# Redesigning an antibody Fv against an EAL domain-containing protein

The target was an EAL domain-containing protein from Planctomycetota, possibly just one domain of it.

Target sequence: MDTKVVLDELMELLEKNGVKIRKDSLGGGGSGLCKLKEGYFFFWDIDSNSYENALNCARAVKEIVDIETIYLRPEVREFIENH

Starting design: VH: QVQLQQSGPRLVRPSQTLSLTCAISGDSISTSLAWWSWIRQSPSRGLEWLGRTFPQMKGLNDYAVSVKSRITVNPDTSRNQFTLQLNSVTPEDTALYYCARTDLSYTSEFEHYFDYWGQGTLVTVSS VL: QSALTQPASVSGSPGQSITISCTGTSSDIDDDDSINWYQQHPDKAPKVLLYEVSKRPSGVSSRFSGSKSGNTASLTISGLQAEDQADYHCSSLVRGIGTVFGGGTKLTVL

Predicted complex (target, then binder):
Amino acid sequence: MDTKVVLDELMELLEKNGVKIRKDSLGGGGSGLCKLKEGYFFFWDIDSNSYENALNCARAVKEIVDIETIYLRPEVREFIENH
Amino acid sequence: QVQLQQSGPRLVRPSQTLSLTCAISGDSISTSLAWWSWIRQSPSRGLEWLGRTFPQMKGLNDYAVSVKSRITVNPDTSRNQFTLQLNSVTPEDTALYYCARTDLSYTSEFEHYFDYWGQGTLVTVSS
Amino acid sequence: QSALTQPASVSGSPGQSITISCTGTSSDIDDDDSINWYQQHPDKAPKVLLYEVSKRPSGVSSRFSGSKSGNTASLTISGLQAEDQADYHCSSLVRGIGTVFGGGTKLTVL
């Protein structure tokens, strides 16, 4: 499993659902979903590894997207469902 | 305009906790896309960033290695302020302490600067 | 260790141009890292002069300019004035560490 590829697909899915992606240096382990009055942001922490960012992105996807209504590559769907 | 007003004691005894408050006007800590930092300045160390909090992401704090075991920075959204607690202080913690804001709305993703600063609080740690 | 190195002091006469350097290691200043500059008058908090190497906030004179080459950023003050006498600090956000400041440069206007 290439977690960089999974992360990219998860972030693309969030963007398609109106979530803005922001890369930033957050000190490690700081990635996550943030709700502001103008909408949702997903912060990607460049100080974290791709697995940690993908894990937090999958959690954000579960909060934002009804994954039962869309096609996902089996690897991506499994990643979301195991976290 | 944004103003940062500091308060707290000027003298702290060794082994005690240094506590400072930074009150914010002209901005909202609960809604701004911003980091809120504490920075100190001494003749021997110059300017030294201590840590920051990002209230928009619950529990997100980032602390300098030199103080990480002793520092806490807490937002207080109900009072529109944030605090510094530095435990177990020694005379080496004597410094001029500043609070400061980093606004994420106008900077690039990897470039952060402090656009507003408090006036500074000189804290002396001595017996 | 990781540090931003600045000269301890520089001086110039009114009307001259001066340059203050800020040099780091490759881990402190690289192609993607931003350098900020702060001016600090006695008994005052620092005030941002430049961000992202060369960008000026509203209200900062065009006499202040910045550049970067390799691991060295430079602040240039043209048309030096008495009010420019202050301490100048550079800083960078260093990945995995946080914000790092230079040791500061005292500018004396003769």
């Amino acid at each position: 499993m290439d977690t960089k590829v999974v992360l990219d697909e998860l972030m693309e899915l969030l963007e398609k659902n109106g979530v803005k992606i922001r890369k930033d240096s957050l000190g490690g382990g700081g990635s996550g979903l943030c709700k502001l009055k103008e909408g949702y942001f997903f912060f990607w922490d460049i100080d974290s590894n791709s697995y940690e960012n993908a894990l937090n992105c999958a959690r954000a996807v579960k909060e934002i997207v009804d994954i039962e209504t869309i096609y996902l590559r089996p690897e991506v769907r499994e990643f979301i469902e195991n976290h | 305009q944004v103003q940062l007003q500091q308060s707290g004691p000027r003298l702290v005894r060794p082994s005690q906790t240094l506590s400072l408050t930074c009150a914010i006007s002209g901005d909202s800590i609960s809604t701004s896309l911003a980091w809120w930092s504490w920075i100190r300045q001494s003749p021997s160390r110059g300017l030294e960033w201590l840590g920051r909090t990002f209230p928009q992401m619950k529990g997100l704090n980032d602390y300098a290695v030199s103080v990480k075991s002793r520092i806490t920075v807490n937002p207080d959204t109900s009072r529109n302020q944030f605090t510094l607690q530095l435990n177990s202080v020694t005379p080496e913690d004597t410094a001029l302490y500043y609070c400061a804001r980093t606004d994420l709305s106008y900077t690039s993703e990897f470039e952060h600067y402090f656009d507003y600063w408090g006036q500074g609080t000189l804290v002396t740690v001595s017996s | 260790q990781s540090a931003l190195t600045q000269p301890a002091s520089v001086s110039g006469s009114p009307g001259q141009s001066i340059t203050i350097s800020c040099t780091g290691t490759s881990s402190d200043i690289d192609d993607d890292d931003s350098i900020n500059w702060y001016q600090q008058h006695p008994d005052k908090a620092p005030k941002v002069l430049l961000y992202e190497v060369s960008k000026r906030p509203s209200g900062v004179s065009s006499r202040f300019s910045g550049s970067k080459s390799g691991n060295t950023a430079s602040l240039t003050i043209s048309g030096l004035q008495a009010e420019d006498q202050a301490d100048y600090h550079c800083s960078s956000l260093v990945r995995g560490i946080g914000t790092v400041f230079g040791g500061g440069t005292k500018l004396t206007v003769l």

All structures and outcomes here were computational predictions, not laboratory measurements. Numbering is sequential along each chain, not by an antibody scheme. Binder residues carry VH or VL, and residues without a prefix belong to the target.

The starting Fv sat across the target's strands and loops. VH L33, VH F54 and VH M57 gathered around F43, VH Q56 touched L36, and VH W35 lay against L26. From CDR-H3, VH L104 made a backbone hydrogen bond to R22, VH E109 touched K23 and VH H112 hydrogen-bonded to D24. VH F110 and VL R95 both rested on I46.

## Trial 1: VH Q56L and VH E109W

VH Q56 in CDR-H2 had touched L36, and VH E109 in CDR-H3 had touched K23. The complex bearing both changes was predicted to be about as tight as the starting one, so neither was kept.

The leucine added a contact with C34, while the tryptophan spread over K23, D24 and I46. Covering more of this surface apparently brought no net benefit.

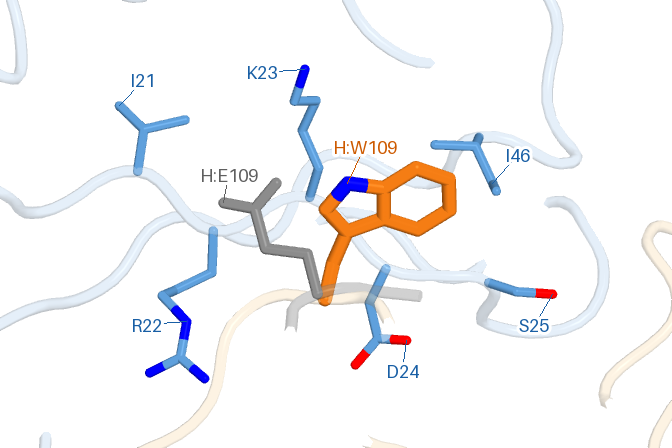
VH E109W near target K23, D24 and I46, with the old side chain gray, the new one orange and the target residues blue. Here and below, any dashes link polar atoms that lie close in one sampled model; a bond that most other predictions lack is treated as absent in the text.

## Trial 2: VL R95Y

VL R95 in CDR-L3 had rested on I46 in a target loop. Once tyrosine was introduced, the Fv became a weaker predicted binder, and the starting design stood.

The variant could not be placed reliably, so no contacts explained the loss. A flexible, positive side chain may have suited this loop, which carries acidic D47, better than a rigid ring.

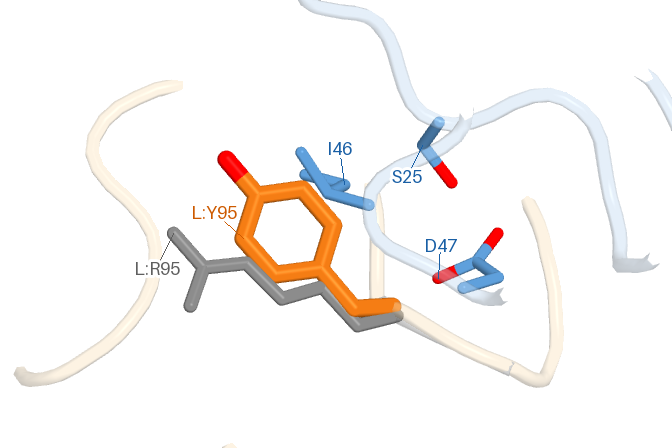
VL R95Y near target S25, I46 and D47.

## Trial 3: VH F110H and VL R95L

Both replaced residues had leaned on I46. In the prediction, the double mutant looked like a step backward, and it was dropped.

Its position on the target was uncertain. Histidine is more polar than phenylalanine, and leucine lacks arginine's reach and charge, so either could have disturbed the packing around I46.

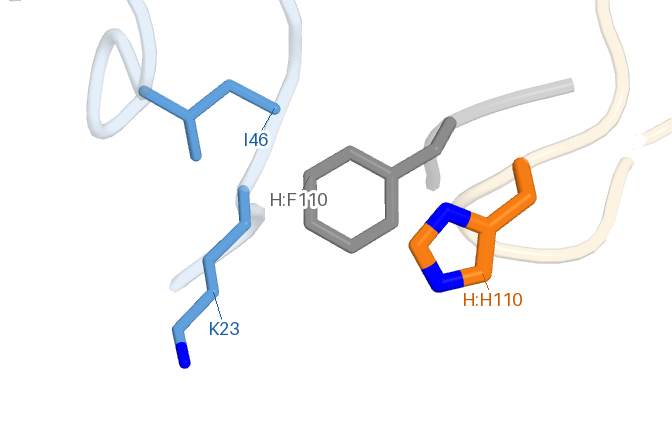
VH F110H near target K23 and I46.

## Trial 4: VH E109R

This change reversed the charge of the CDR-H3 glutamate that lay against K23. The predicted affinity exceeded that of the starting design, making this the best design so far.

The pose shifted. The arginine reached M11 and E15 on the target's helix, formed a salt bridge with E15 and touched I21, while its backbone hydrogen-bonded to that of K23. Elsewhere, VH R52 gained a salt bridge with D24, VH L33 and VH F54 left F43 for E38 and L36 respectively, and VH W35 lost L26. A long, positive side chain probably suited the acidic helix face, though the rearrangement may also have contributed.

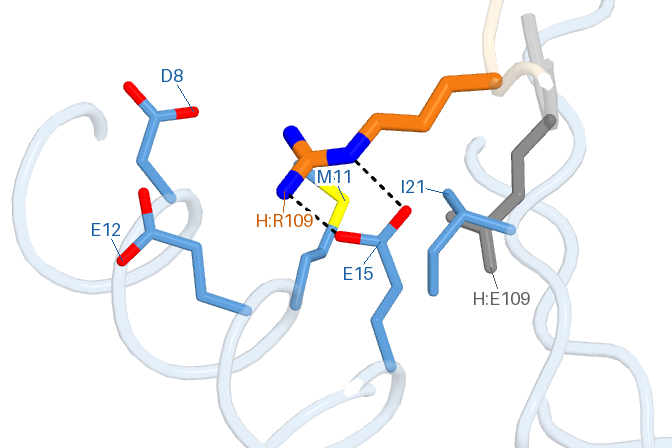
VH E109R near target M11, E15 and I21, with the old binder laid onto the new pose.

## Trial 5: VH R109K and VL D33S

VH R109 had held M11, E15 and I21, whereas VL D33 in CDR-L1 had only grazed K23. The predicted call for the pair: worse. Both changes were discarded.

The lysine merely brushed R22, and the serine made no lasting contact. The pose moved again, regaining the earlier F43 and L26 contacts and losing the salt bridge between VH R52 and D24. This suggested that positive charge alone could not hold the helix, although the lysine was not tested separately.

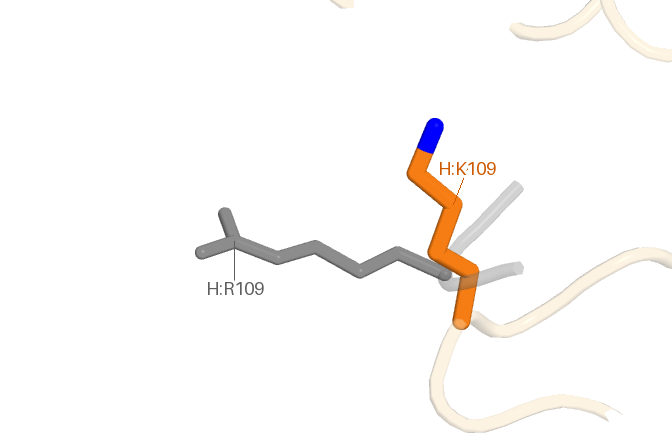
VH R109K, with the old binder laid onto the new pose and no target residue close enough to draw.

## Trial 6: VH L104D

VH L104 in CDR-H3 had lain against R22. The complex with aspartate there was predicted to be far looser than with the best design so far, and leucine stayed.

No dependable pose emerged. Although aspartate can pair with arginine, the leucine probably supplied nonpolar packing along the R22 side chain, which a short, charged group could not replace.

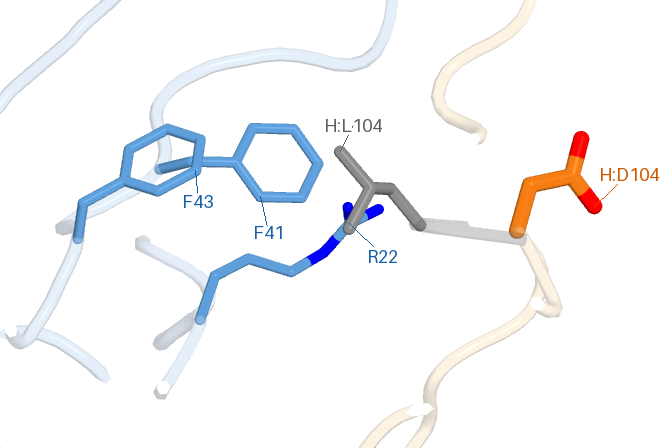
VH L104D near target R22, F41 and F43.

## Trial 7: VL L93D

VL L93 in CDR-L3 had contacted K23 and D24. With aspartate introduced, the Fv became a far weaker predicted binder, and the change was rejected.

The modelled interface was too uncertain to read. Plausibly, a carboxylate beside D24 brought both charge repulsion and the cost of shedding water, while removing a hydrophobic contact.

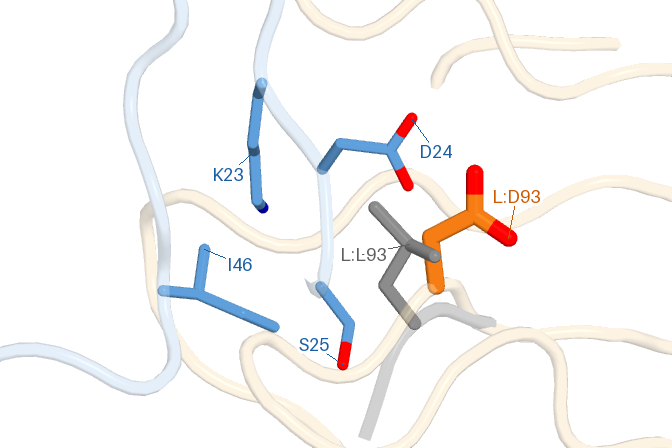
VL L93D laid onto the earlier design's pose, near target K23, D24, S25 and I46.

## Trial 8: VL L93Y and VL R95Y

VL L93 had sat against K23 and D24, while VL R95 by now only skimmed I46, D47 and S48. This mutant looked like a large step backward in the prediction and was set aside.

It found no well-defined placement. Two aromatic rings may have crowded CDR-L3 against the target, but their separate effects here were unknown.

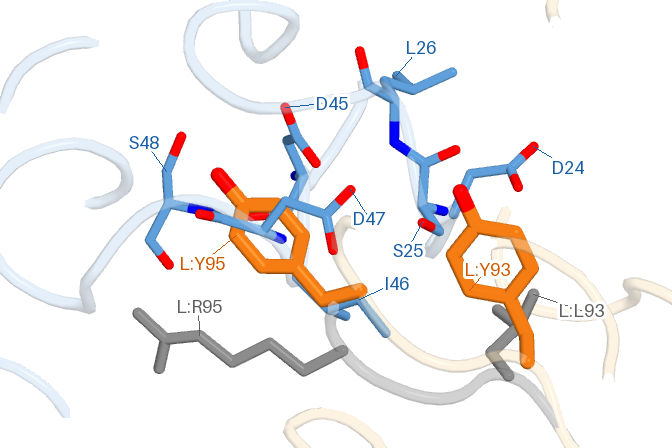
VL L93Y and VL R95Y laid onto the earlier design's pose, near target D24, S25, I46 and D47.

## Trial 9: VH F110H and VL G98Q

VH F110 had settled against K23 and W44, and VL G98 in CDR-L3 had lightly touched S25. The computed affinity of the pair trailed far behind that of the best design so far, so neither was kept.

There were no trustworthy contacts to inspect. Histidine could have weakened the packing on W44, or glutamine could have strained a loop that needed glycine. Both trials containing VH F110H lost ground, but neither isolated it.

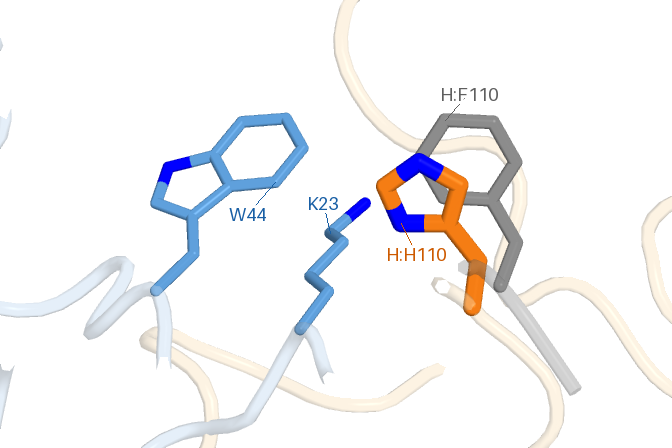
VH F110H laid onto the earlier design's pose, near target K23 and W44.

## Trial 10: VH L33I and VH L60R

VH L33 in CDR-H1 had touched L36, E38 and F41, while VH L60 in CDR-H2 had made no consistent contact. The predicted call: better. Both changes joined VH E109R in the best design so far.

The isoleucine kept the same partners, and the arginine lay against L26 and hydrogen-bonded to its backbone. VH T31 and VH Q56 picked up K37, while VH F54 lost L36 and VH M57 lost C34. The new hydrogen bond and a resettling around the branched isoleucine were both plausible causes, and the trial could not separate them.

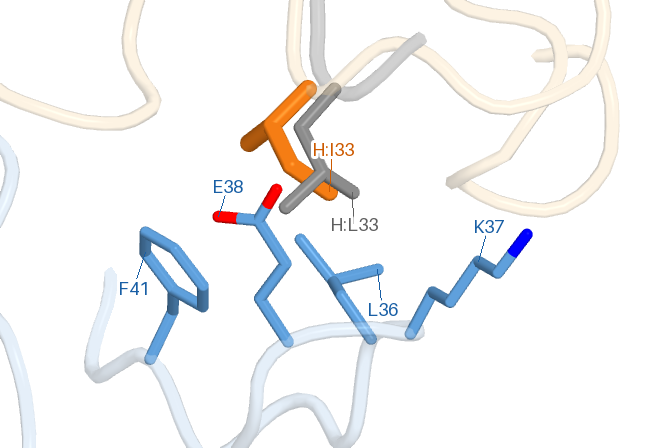
VH L33I near target L36, K37, E38 and F41.

## Trial 11: VL S34I

VL S34 in CDR-L1 had scarcely reached K23. The complex bearing isoleucine was predicted to be tighter than with the best design so far, and the change was carried forward.

The isoleucine packed against K23, VH W35 regained L26, and VL L93 gained S25 and I46. Lysine has a long hydrocarbon stem, and a larger nonpolar neighbour probably filled space beside it and steadied the surrounding interface.

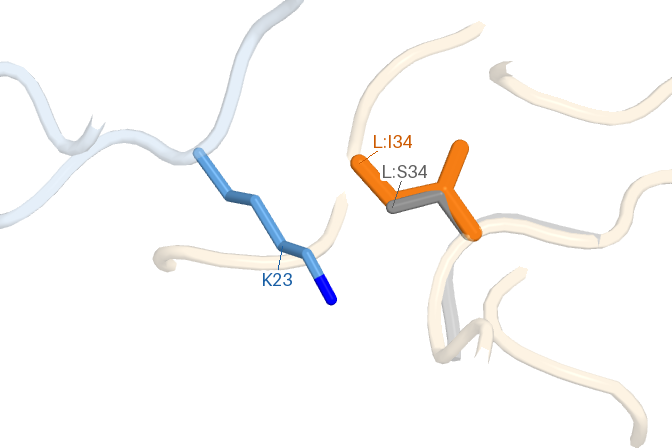
VL S34I beside target K23.

## Trial 12: VH R109E and VL V94A

VH R109 had paired with E15 and touched M11 and I21, while VL V94 in CDR-L3 had grazed S25 and I46. Once both were changed, the Fv became a weaker predicted binder, and the pair was dropped.

The glutamate kept I21 but put negative charge near E15, and CDR-H3 lost hydrogen bonds to E38 and R22. The alanine's contacts remained marginal. Repulsion at the helix seemed the likelier cause, without ruling out the VL change.

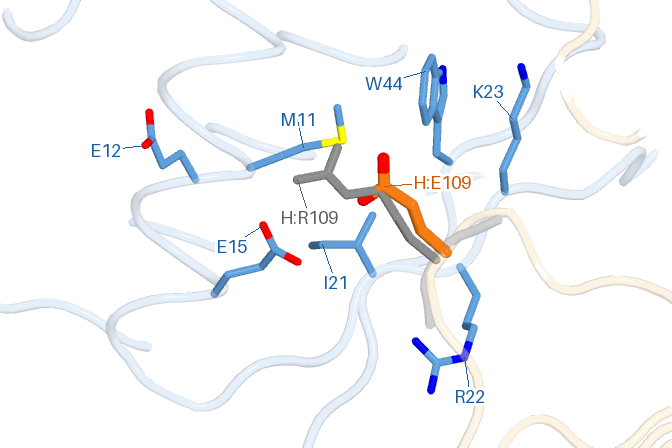
VH R109E near target M11, E12, E15 and I21.

## Trial 13: VH T31S

VH T31 in CDR-H1 had rested on K37. Honestly, the serine mutant looked like a wash in the prediction, so threonine stayed.

Serine touched K37 as well, suggesting that threonine's extra methyl group added little there.

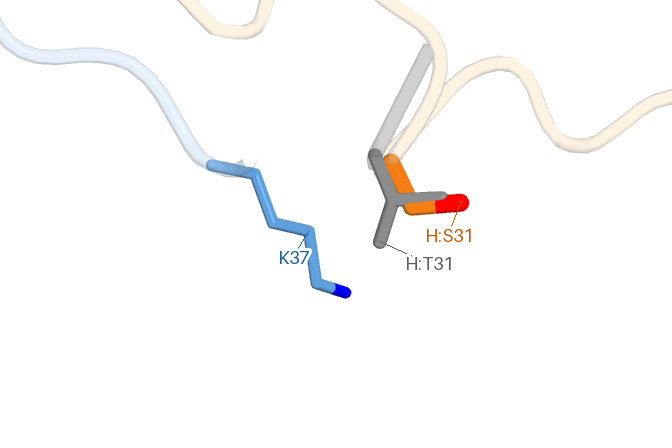
VH T31S beside target K37.

## Trial 14: VH R109Y

Tyrosine replaced the arginine that had spanned M11, I21 and E15. Its predicted affinity trailed that of the best design so far, and arginine was retained.

The tyrosine preserved the backbone hydrogen bond with K23 and lay on I21 and W44, but engaged neither M11 nor E15. Packing on the strands apparently did not make up for leaving the helix.

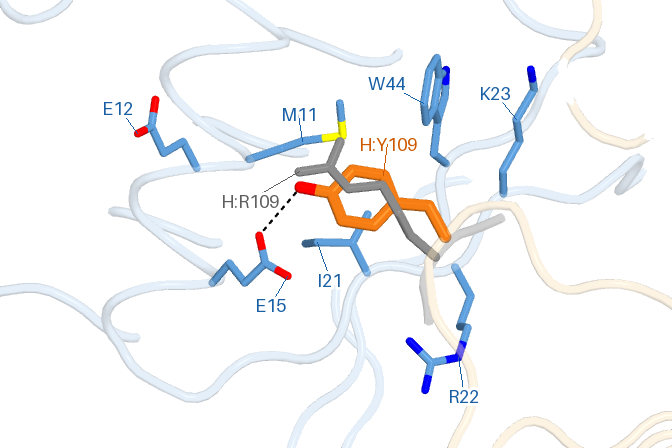
VH R109Y near target M11, E15, I21 and W44.

## Trial 15: VH S108R and VL L93E

VH S108 in CDR-H3 had brushed I21 and R22, and VL L93 had nestled against D24, S25 and I46. The predicted call: far worse. Neither change was kept.

The binding geometry was unresolved. An acid beside D24 echoed VL L93D and could account for the loss, though a bulky positive residue near R22 might also have hurt.

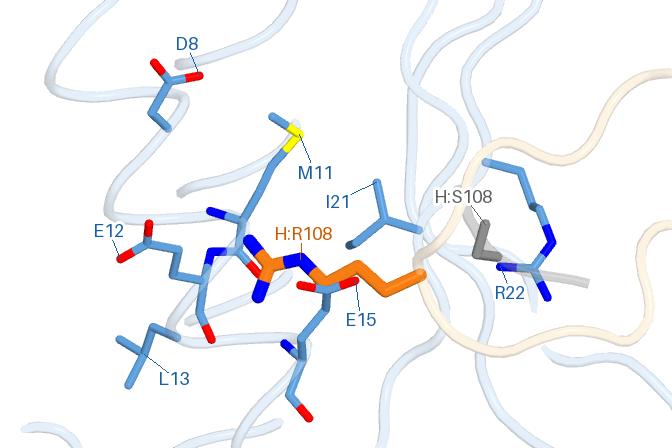
VH S108R laid onto the earlier design's pose, near target E12, E15, I21 and R22.

## Trial 16: VH S108Y and VL D32Y

Both old residues had made only glancing contacts, VH S108 with I21 and R22, and VL D32 in CDR-L1 with K23. The complex bearing the tyrosines was predicted to be looser, leaving the best design so far unchanged.

VH Y108 only skimmed R22, and VL Y32 found no stable partner. VH Y106 gained contacts with R22, but VH T107 lost its backbone hydrogen bond there, VH S105 lost its bond to E38, and VH W35 left L26. The added bulk seemed to disturb existing contacts while offering little itself.

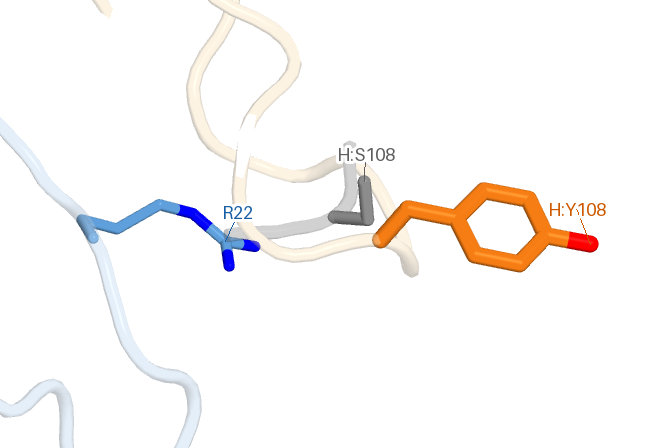
VH S108Y beside target R22.

## Trial 17: VH R109W

Tryptophan replaced the arginine that had bridged to E15 and touched M11 and I21. The Fv became neither a clearly tighter nor a clearly weaker predicted binder, so arginine stayed.

The tryptophan covered M11, E12, E15 and I21, hydrogen-bonded to E15 and kept the backbone bond with K23. Broad packing plus a hydrogen bond could apparently stand in for the salt bridge. In trial 1, tryptophan had missed the helix, so its role probably depended on the pose and the other changes present.

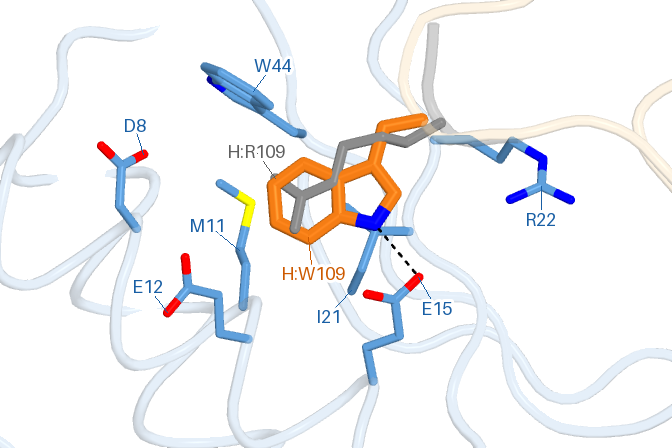
VH R109W near target M11, E12, E15 and I21.

## The final design

The best design overall came from trial 11 and carried VH L33I, VH L60R, VH E109R and VL S34I. It was predicted to bind far better than the start, with a confidently modelled interface.

Final design: VH: QVQLQQSGPRLVRPSQTLSLTCAISGDSISTSIAWWSWIRQSPSRGLEWLGRTFPQMKGRNDYAVSVKSRITVNPDTSRNQFTLQLNSVTPEDTALYYCARTDLSYTSRFEHYFDYWGQGTLVTVSS VL: QSALTQPASVSGSPGQSITISCTGTSSDIDDDDIINWYQQHPDKAPKVLLYEVSKRPSGVSSRFSGSKSGNTASLTISGLQAEDQADYHCSSLVRGIGTVFGGGTKLTVL

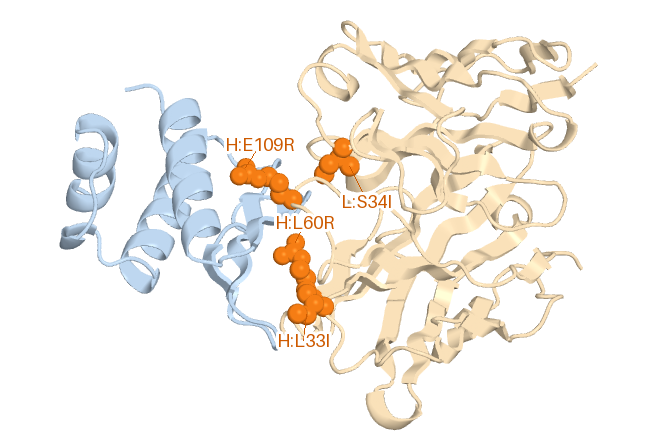
The whole final complex, with the target pale blue, the binder pale orange and the side chains that differ from the start as orange spheres.

## What this target wanted from a binder

At VH 109, the predictions favored a long side chain that reached M11 and I21 and could donate a hydrogen bond to E15. Arginine did this, as did tryptophan in the final background. Tyrosine fell short, as did paired changes containing lysine or glutamate.

Around R22, K23 and D24, they favored nonpolar packing despite the target's charges: leucine at VH 104 and VL 93, isoleucine at VL 34 and probably phenylalanine at VH 110. VH W35, VH R52 and VH H112 supplied polar partners for D24. Farther out, VH I33 against L36 and F41 and VH R60 at the L26 backbone were favored as a pair, and arginine was preferred at VL 95 beside I46.

The predictions argued most clearly against acids at VH 104 and VL 93. They also disfavored every variant that put tyrosine in the VL loops. Size or complementary charge alone was a poor guide to what would fit.